The target is the bacterial divalent-cation tolerance protein CutA: MTVAAADVRIVLSTAGSREEAERIAHTLVEERLAACVNLAPGLTSIYRWQEKIESAEEVLLLIKTSARHLENLEAALKRLHSYEVPELLILRVESGSREYLDWLAGCLRPGI

The starting nanobody, numbered sequentially along its chain: QVQLQESGGGLVQAGGSLRLSCAASGSSISGLTAGWYRQAPGKQRELVAAIKTDGSAVYANSVKGRFTISRDNAANTVYLQMNSLKPEDTAVYYCNVGDGFAHSDAGSYWGQGTQVTVSS

A model of the two together, with the target as the first chain:
């Protein structure tokens, strides 16, 4: 299957531990909602919360998927994540190698 | 303004059960995500289970099927039923409540912890 880069999405999310990030990532790939999830530990998140600047140690999830899978991906993230409202930011992909994009498309749930 | 007090820890033989309680005072926790974390000596604190405001729960893979988190909003209390305990479950268990918004620890409240020791 050939997919244009414009159909590909990178979804950013975070988790409070490696164990949780791995559990989420494994499930997203098993359910074919993501072709790949990269986990980047060592993330220090600094944010304003209720008028205070706070920090937390987190793991970044970099999720490779397609536009047509986003609705199901969001639902799965909310189901799997311990956060009430997890981070979910969606990036378009400007370009990528054809072989990689073909592989990505082949990993995802068919019929979507 | 929320204070949390854990109870129910102790020494138990492998295969046994314990029920942890986390009583909240000061304010209602019904609108907050609640969770149990644990920390073994020399390890980082890890999530064991969380229960969200809609009643859905998530579990660490290491405890799934053995532990059950629940809450009683009328009693302002969160529970962790721990069955089929293993020596690997030995840790200090901490109760946590918070808004559960991105970055998890924002505005959250922690208990003092209760020791669980599982002997082989």
């Amino acid at each position: 299957m050939t997919v244009a880069a414009a159909d590909v999405r990178i979804v950013l999310s975070t988790a409070g531990s490696r164990e949780e990030a791995e559990r989420i990532a494994h499930t997203l790939v098993e359910e074919r909602l993501a072709a790949c999830v990269n986990l980047a530990p060592g993330l220090t998140s600094i944010y304003r919360w209720q008028e205070k600047i706070e920090s937390a140690e987190e793991v970044l999830l970099l999720i490779k998927t397609s536009a047509r899978h986003l609705e199901n991906l969001e639902a799965a993230l909310k189901r799997l994540h311990s956060y009430e409202v997890p981070e979910l930011l969606i990036l378009r992909v400007e370009s990528g190698s054809r072989e990689y994009l073909d592989w990505l498309a082949g990993c995802l749930r068919p019929g979507i | 303004q929320v204070q949390l007090q854990e109870s129910g820890g102790g020494l138990v033989q492998a295969g046994g059960s314990l029920r942890l309680s986390c009583a909240a005072s000061g304010s209602s926790i019904s609108g907050l995500t609640a969770g149990w974390y644990r920390q073994a000596p020399g390890k980082q604190r890890e999530l064991v289970a969380a229960i969200k405001t809609d009643g859905s729960a998530v579990y660490a893979n290491s405890v799934k099927g053995r532990f059950t988190i629940s809450r009683d909003n009328a009693a302002n209390t969160v529970y962790l039923q721990m069955n089929s305990l293993k020596p690997e479950d030995t840790a200090v268990y901490y109760c946590n409540v918070g808004d559960g918004f991105a970055h998890s620890d924002a505005g959250s409240y922690w208990g003092q912890g209760t020791q669980v020791t599982v002997s082989s």

Every structure and binding outcome here was computed, and none was measured in the lab.

The first trial made T33S in the nanobody's CDR1, where threonine hydrogen-bonded to CutA's E84. The predicted binding verdict was neutral, so the starting design remained the parent sequence. Serine only grazed E84, suggesting that this hydrogen bond contributed little.

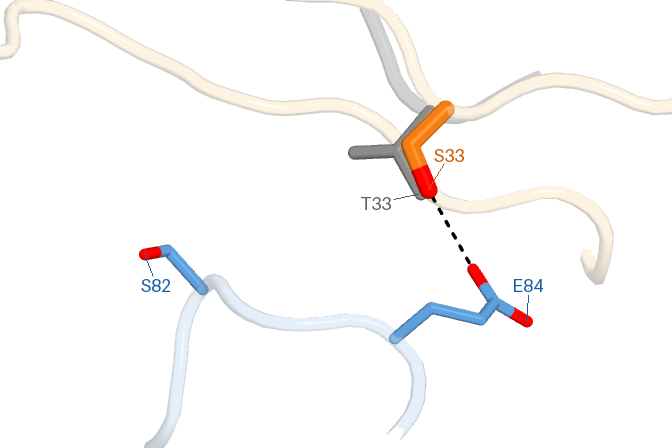
T33S beside CutA's S82 and E84, with the old side chain in gray, the new one in orange and target residues in blue. In every panel, a dashed line is a polar contact in that particular model; the description keeps to bonds found in a majority of the models.

The next trial paired V58F in CDR2 with S104M in CDR3. The valine had rested against the target's S82, and the serine against its Y83. Together, the substitutions were predicted to destabilize the complex and were dropped. No reliable pose emerged to show which was responsible.

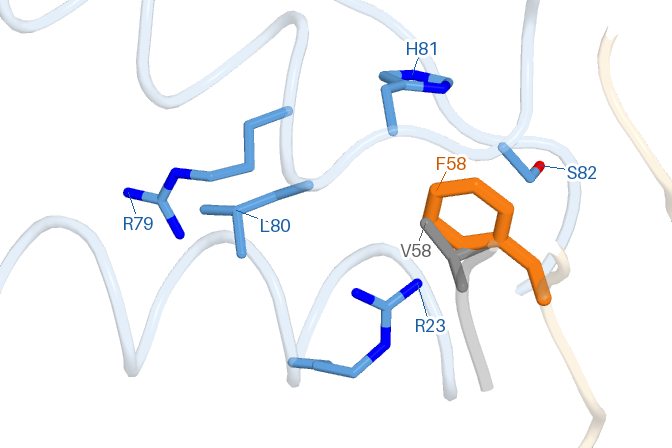
V58F with CutA's R23, L80 and S82.

Then came S56N in CDR2, with G100R, S104Y and D105K in CDR3. S56 had no steady partner, G100 made backbone-to-backbone hydrogen bonds with CutA's E84 and V85, S104 lay against its Y83, and D105 brushed its Y47, E54 and A56. In a word, the prediction was better, and this became the parent sequence.

N56 now hydrogen-bonded to the backbone of the target's R79, plausibly because asparagine reaches farther than serine. R100 kept the backbone bond to E84 and, like Y104, packed against Y83, while K105 made only light contact. No single substitution could be given the credit.

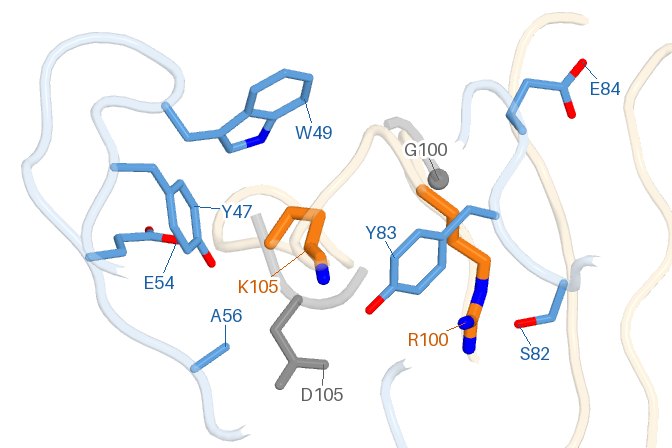
G100R and D105K among CutA's Y47, E54, Y83 and E84.

T53A changed a CDR2 threonine that packed against CutA's E84 and hydrogen-bonded to it through both backbone and side chain. The computed verdict was unfavorable, and threonine stayed. The variant could not be placed with confidence, perhaps because alanine lacks the hydroxyl that helped hold the glutamate.

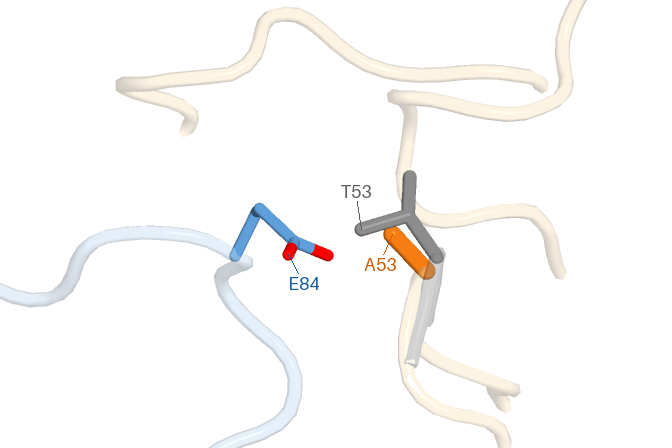
T53A next to CutA's E84.

In CDR3, A102L replaced an alanine whose backbone paired with that of the target's V85. The substitution destabilized the modelled complex and was set aside. Leucine merely skimmed CutA's Y83 and V85, the backbone bond disappeared, and the binder's H103 lost its packing against the target's S45. Leucine may have changed how the loop sat.

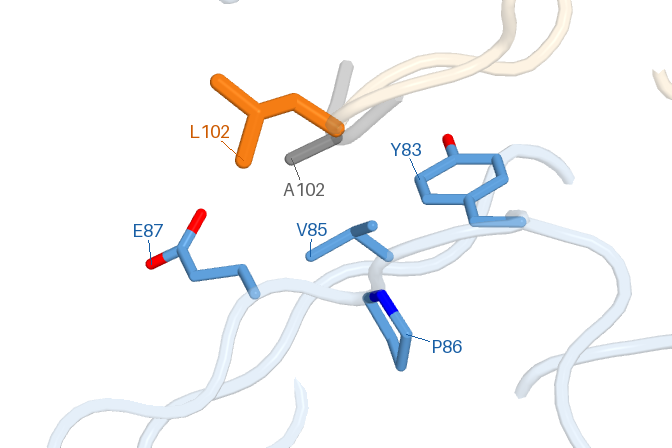
A102L near CutA's Y83, V85, P86 and E87.

N56H and V58F were tried together in CDR2, where the asparagine bonded to the backbone of CutA's R79 and the valine touched its S82. Summed up briefly, the prediction was far worse, and neither was kept. There was no trustworthy pose. V58F had now appeared in two setbacks, hinting that its ring was too bulky here, though it had company both times.

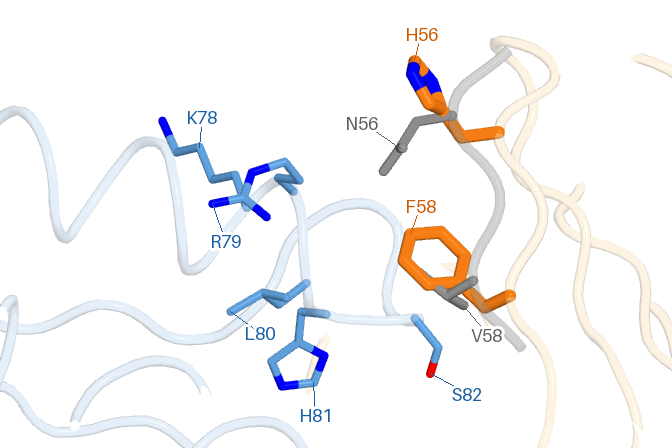
V58F and N56H along CutA's K78 to S82.

T33S returned, this time with R100K. T33 hydrogen-bonded to the target's E84, while R100 paired with that residue's backbone and leaned on the neighboring Y83. The predicted verdict on binding was favorable, and both substitutions entered the parent sequence.

S33 packed against E84, and K100 kept the backbone bond without the Y83 contact. Elsewhere, the binder's D99 gained a hydrogen bond to CutA's W49, while H103 lost packing against the target's S45 and E58. The earlier neutral result for T33S points toward lysine as the useful change, but that was on a different parent, and the contacts offer no clear explanation.

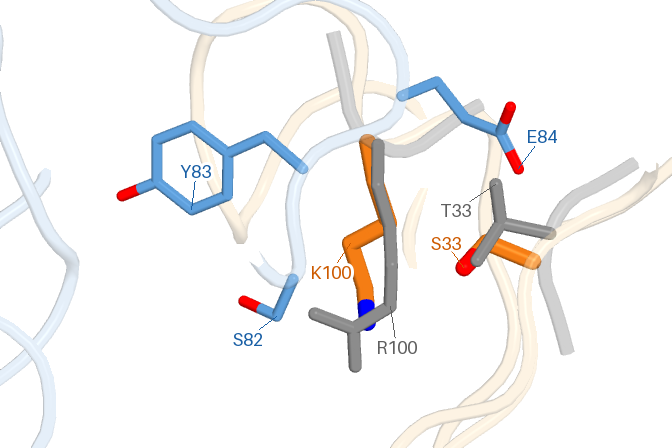
R100K and T33S beside CutA's S82, Y83 and E84.

F101G and Y104F altered two aromatic residues in CDR3. F101 lay against CutA's W49 and V85. Y104 by now packed against the target's G16, A56, E58 and Y83, bonding to the backbone of E57 and, through its own backbone, to Y83. The computed outcome was a less stable complex, so the parent sequence stood.

G101 hardly reached its former partners, F104 retained only the Y83 packing, and the binder's S33 stopped packing against E84. Losing either the ring at 101 or the hydroxyl at 104 could account for the decline.

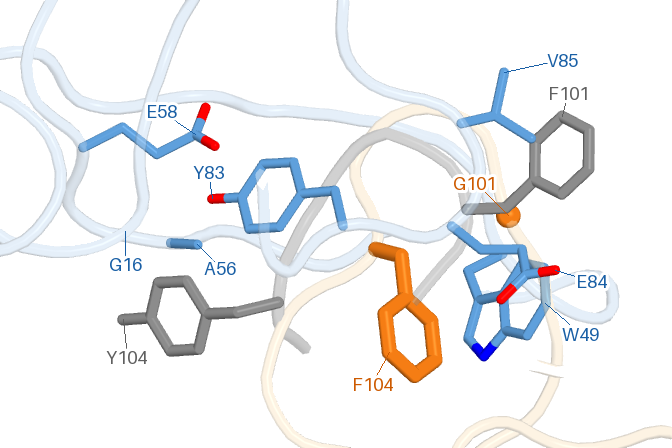
Y104F and F101G with CutA's G16, W49, Y83 and V85.

A broader trial combined V58P, Y104I, A106P and G107R. V58 sat against the target's L80 and S82, Y104 held the network just described, A106 touched CutA's W49, and G107 grazed its W49 and E54. In short, the prediction was far worse, and all four were discarded. No dependable pose was found. Prolines restrict the backbone and might have distorted CDR2 or CDR3, but their effect could not be separated from the rest.

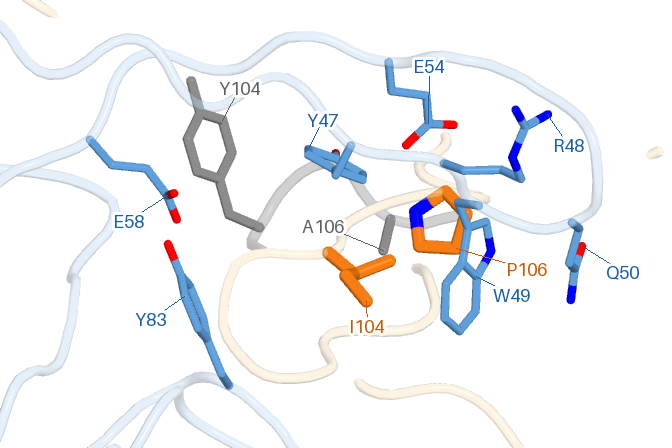
Y104I and A106P, with the variant laid onto the earlier design's pose, near CutA's Y47, W49, E58 and Y83.

A102G revisited the alanine that paired with the backbone of CutA's V85. The modelled binding verdict was unfavorable, and alanine was retained. Glycine made no lasting contact, and the binder's D99 and H103 lost their hydrogen bonds to the target's W49 and E58, respectively. The binder's A50 gained packing against CutA's S82, but its E46 came close to the target's E19, a like charge. Glycine's flexibility may have loosened a loop shape that alanine supported.

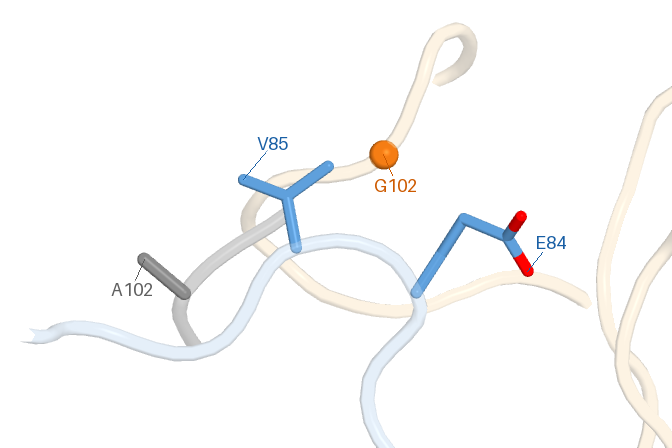
A102G, with the old binder laid onto the new pose, beside CutA's E84 and V85.

Y104R, made alone, exchanged the CDR3 tyrosine that contacted the target's G16, A56, E57, E58 and Y83. It was predicted to stabilize the complex and was carried into the parent sequence.

Arginine found different partners on CutA, lying against Y47 and W49 and forming a salt bridge with E54. A long, positively charged side chain suits aromatic rings beside an acid, which probably explains the gain. The binder's H103 also picked up a hydrogen bond to the target's T14 and packing against S45, and K100 settled against Y83, although S33, D99 and A106 each gave up contact.

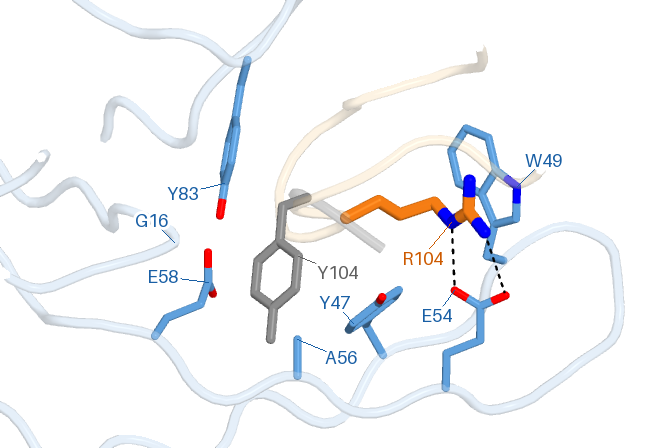
Y104R among CutA's Y47, W49, E54 and Y83.

S33V and Y59W followed. S33 hydrogen-bonded to CutA's E84, and the backbone of Y59, in CDR2, bonded to its R23. Put simply, the pair was predicted to be much worse, and it was rejected. The pose was too uncertain to interpret, so the lost hydroxyl at 33 and the larger ring at 59 both remained suspects.

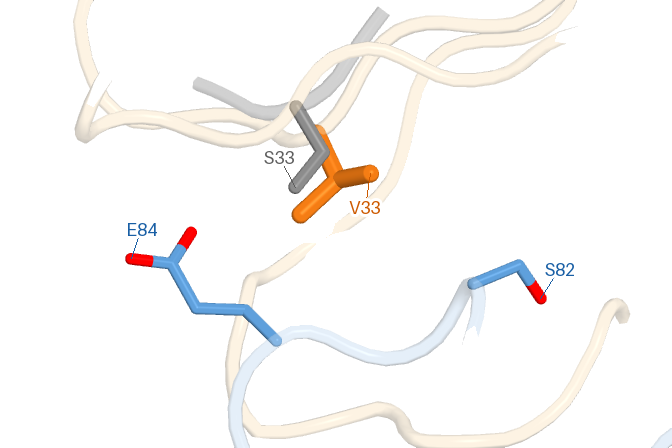
S33V next to CutA's S82 and E84.

Another trial combined S33Q, V58I, Y59L and R104T. On the target, S33 bonded to E84, V58 packed against L80 and S82, Y59 bonded to R23, and R104 engaged Y47, W49 and E54. The computed verdict was strongly unfavorable, leaving the parent sequence unchanged. Again, no convincing pose emerged. Threonine cannot reproduce arginine's salt bridge, but any of the four substitutions might have contributed.

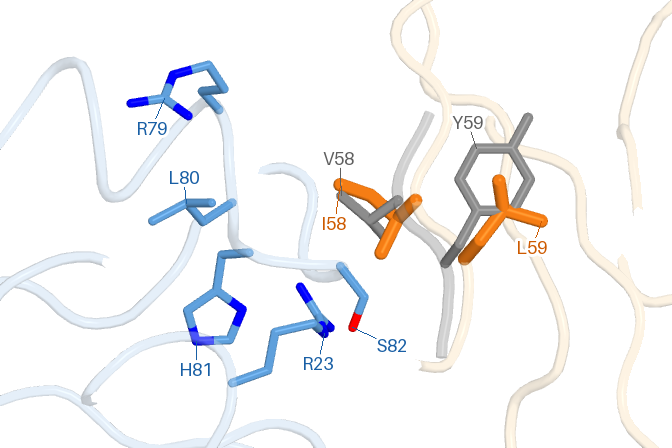
V58I and Y59L near CutA's R23, L80 and S82.

H103Y replaced a CDR3 histidine that hydrogen-bonded to CutA's T14, E58 and E87 and nestled against its S45, Y47 and both glutamates. This greatly destabilized the predicted complex, so histidine stayed. Tyrosine packed only against the target's V85, and the binder's K100 and A102 lost their backbone bonds. Histidine's compact ring, with its two nitrogens, likely fitted this polar site in a way the longer tyrosine could not.

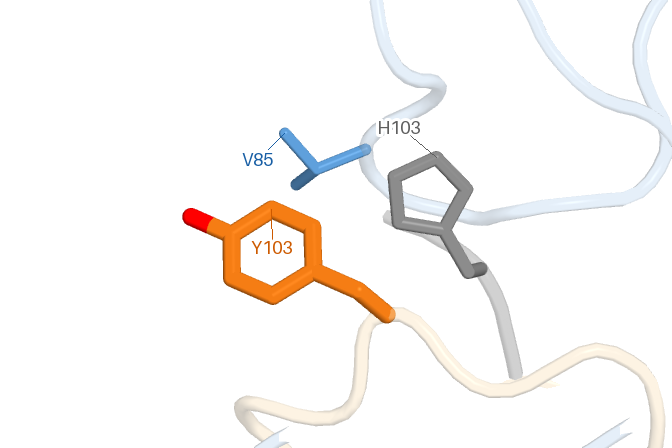
H103Y, with the old binder laid onto the new pose, beside CutA's V85.

N56D, Y59H, D99N and H103S came as a group. N56 had bonded to the backbone of the target's R79, Y59 had bonded to its R23, D99 had rested on its W49, and H103 had occupied the polar site. The short version of the prediction was far worse, and none was adopted.

The pose shifted. D56 and N99 had no steady partners, H59 scarcely reached R23, and S103 made only a backbone hydrogen bond to CutA's Y83. Losing histidine plausibly mattered, as might aspartate's inability to donate a hydrogen bond at 56, but neither was isolated.

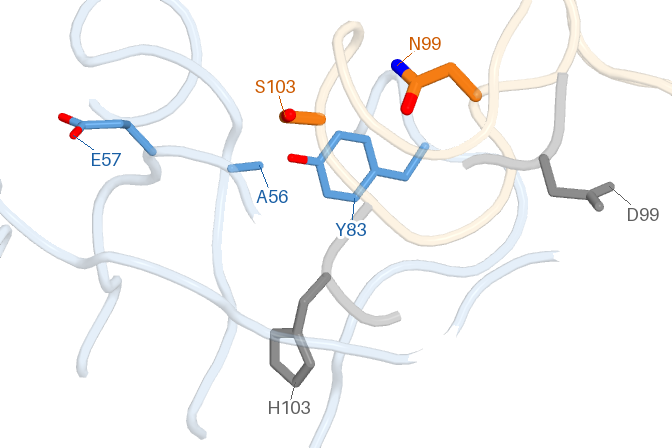
H103S and D99N, with the old binder laid onto the new pose, near CutA's A56, E57 and Y83.

A102Y and R104I changed the alanine paired with the target's V85 and the arginine that engaged its Y47, W49 and E54. The modelled outcome was a much less stable complex, and the pair was dropped.

Y102 kept the backbone bond and packed against W49 and V85, so bulk at this position did not always break the pairing. I104 turned to CutA's Y83, with no salt bridge, and the binder's H103 lost its hold on the target's T14 and S45. Those losses may have outweighed the new packing, though either substitution could share the blame.

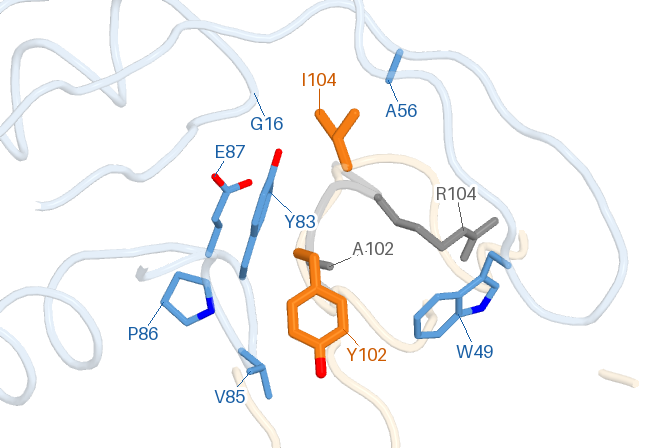
A102Y and R104I with CutA's W49, Y83 and V85.

The best design overall was the one produced by Y104R. It differed from the start by T33S, S56N, G100K, S104R and D105K, and it was predicted to bind far better, with a confidently modelled interface.

Its sequence: QVQLQESGGGLVQAGGSLRLSCAASGSSISGLSAGWYRQAPGKQRELVAAIKTDGNAVYANSVKGRFTISRDNAANTVYLQMNSLKPEDTAVYYCNVGDKFAHRKAGSYWGQGTQVTVSS

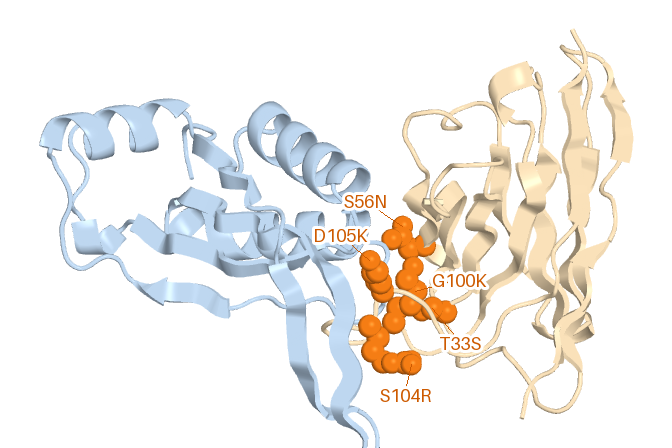
The whole final complex, with CutA in pale blue, the nanobody in pale orange and side chains that differ from the start as orange spheres.

Against CutA, the predictions favor a CDR3 with histidine at 103 for the polar site formed by the target's T14, E58 and E87, and arginine at 104 for its Y47, W49 and E54. Lysine at 100 and alanine at 102 support backbone pairing with CutA's E84 and V85, while phenylalanine at 101 covers its W49 and V85. In CDR2, the predictions favor threonine at 53, which joins K52 in holding the target's E84. With less certainty, since the evidence comes mostly from combined substitutions, they also favor a small hydroxyl-bearing residue at 33, asparagine at 56, valine at 58 and tyrosine at 59.

The clearest things to avoid are tyrosine at 103, alanine at 53, and leucine or glycine at 102. Combinations that replaced the binder's V58 or Y59, removed the ring at 101 or introduced prolines were also consistently predicted to weaken binding.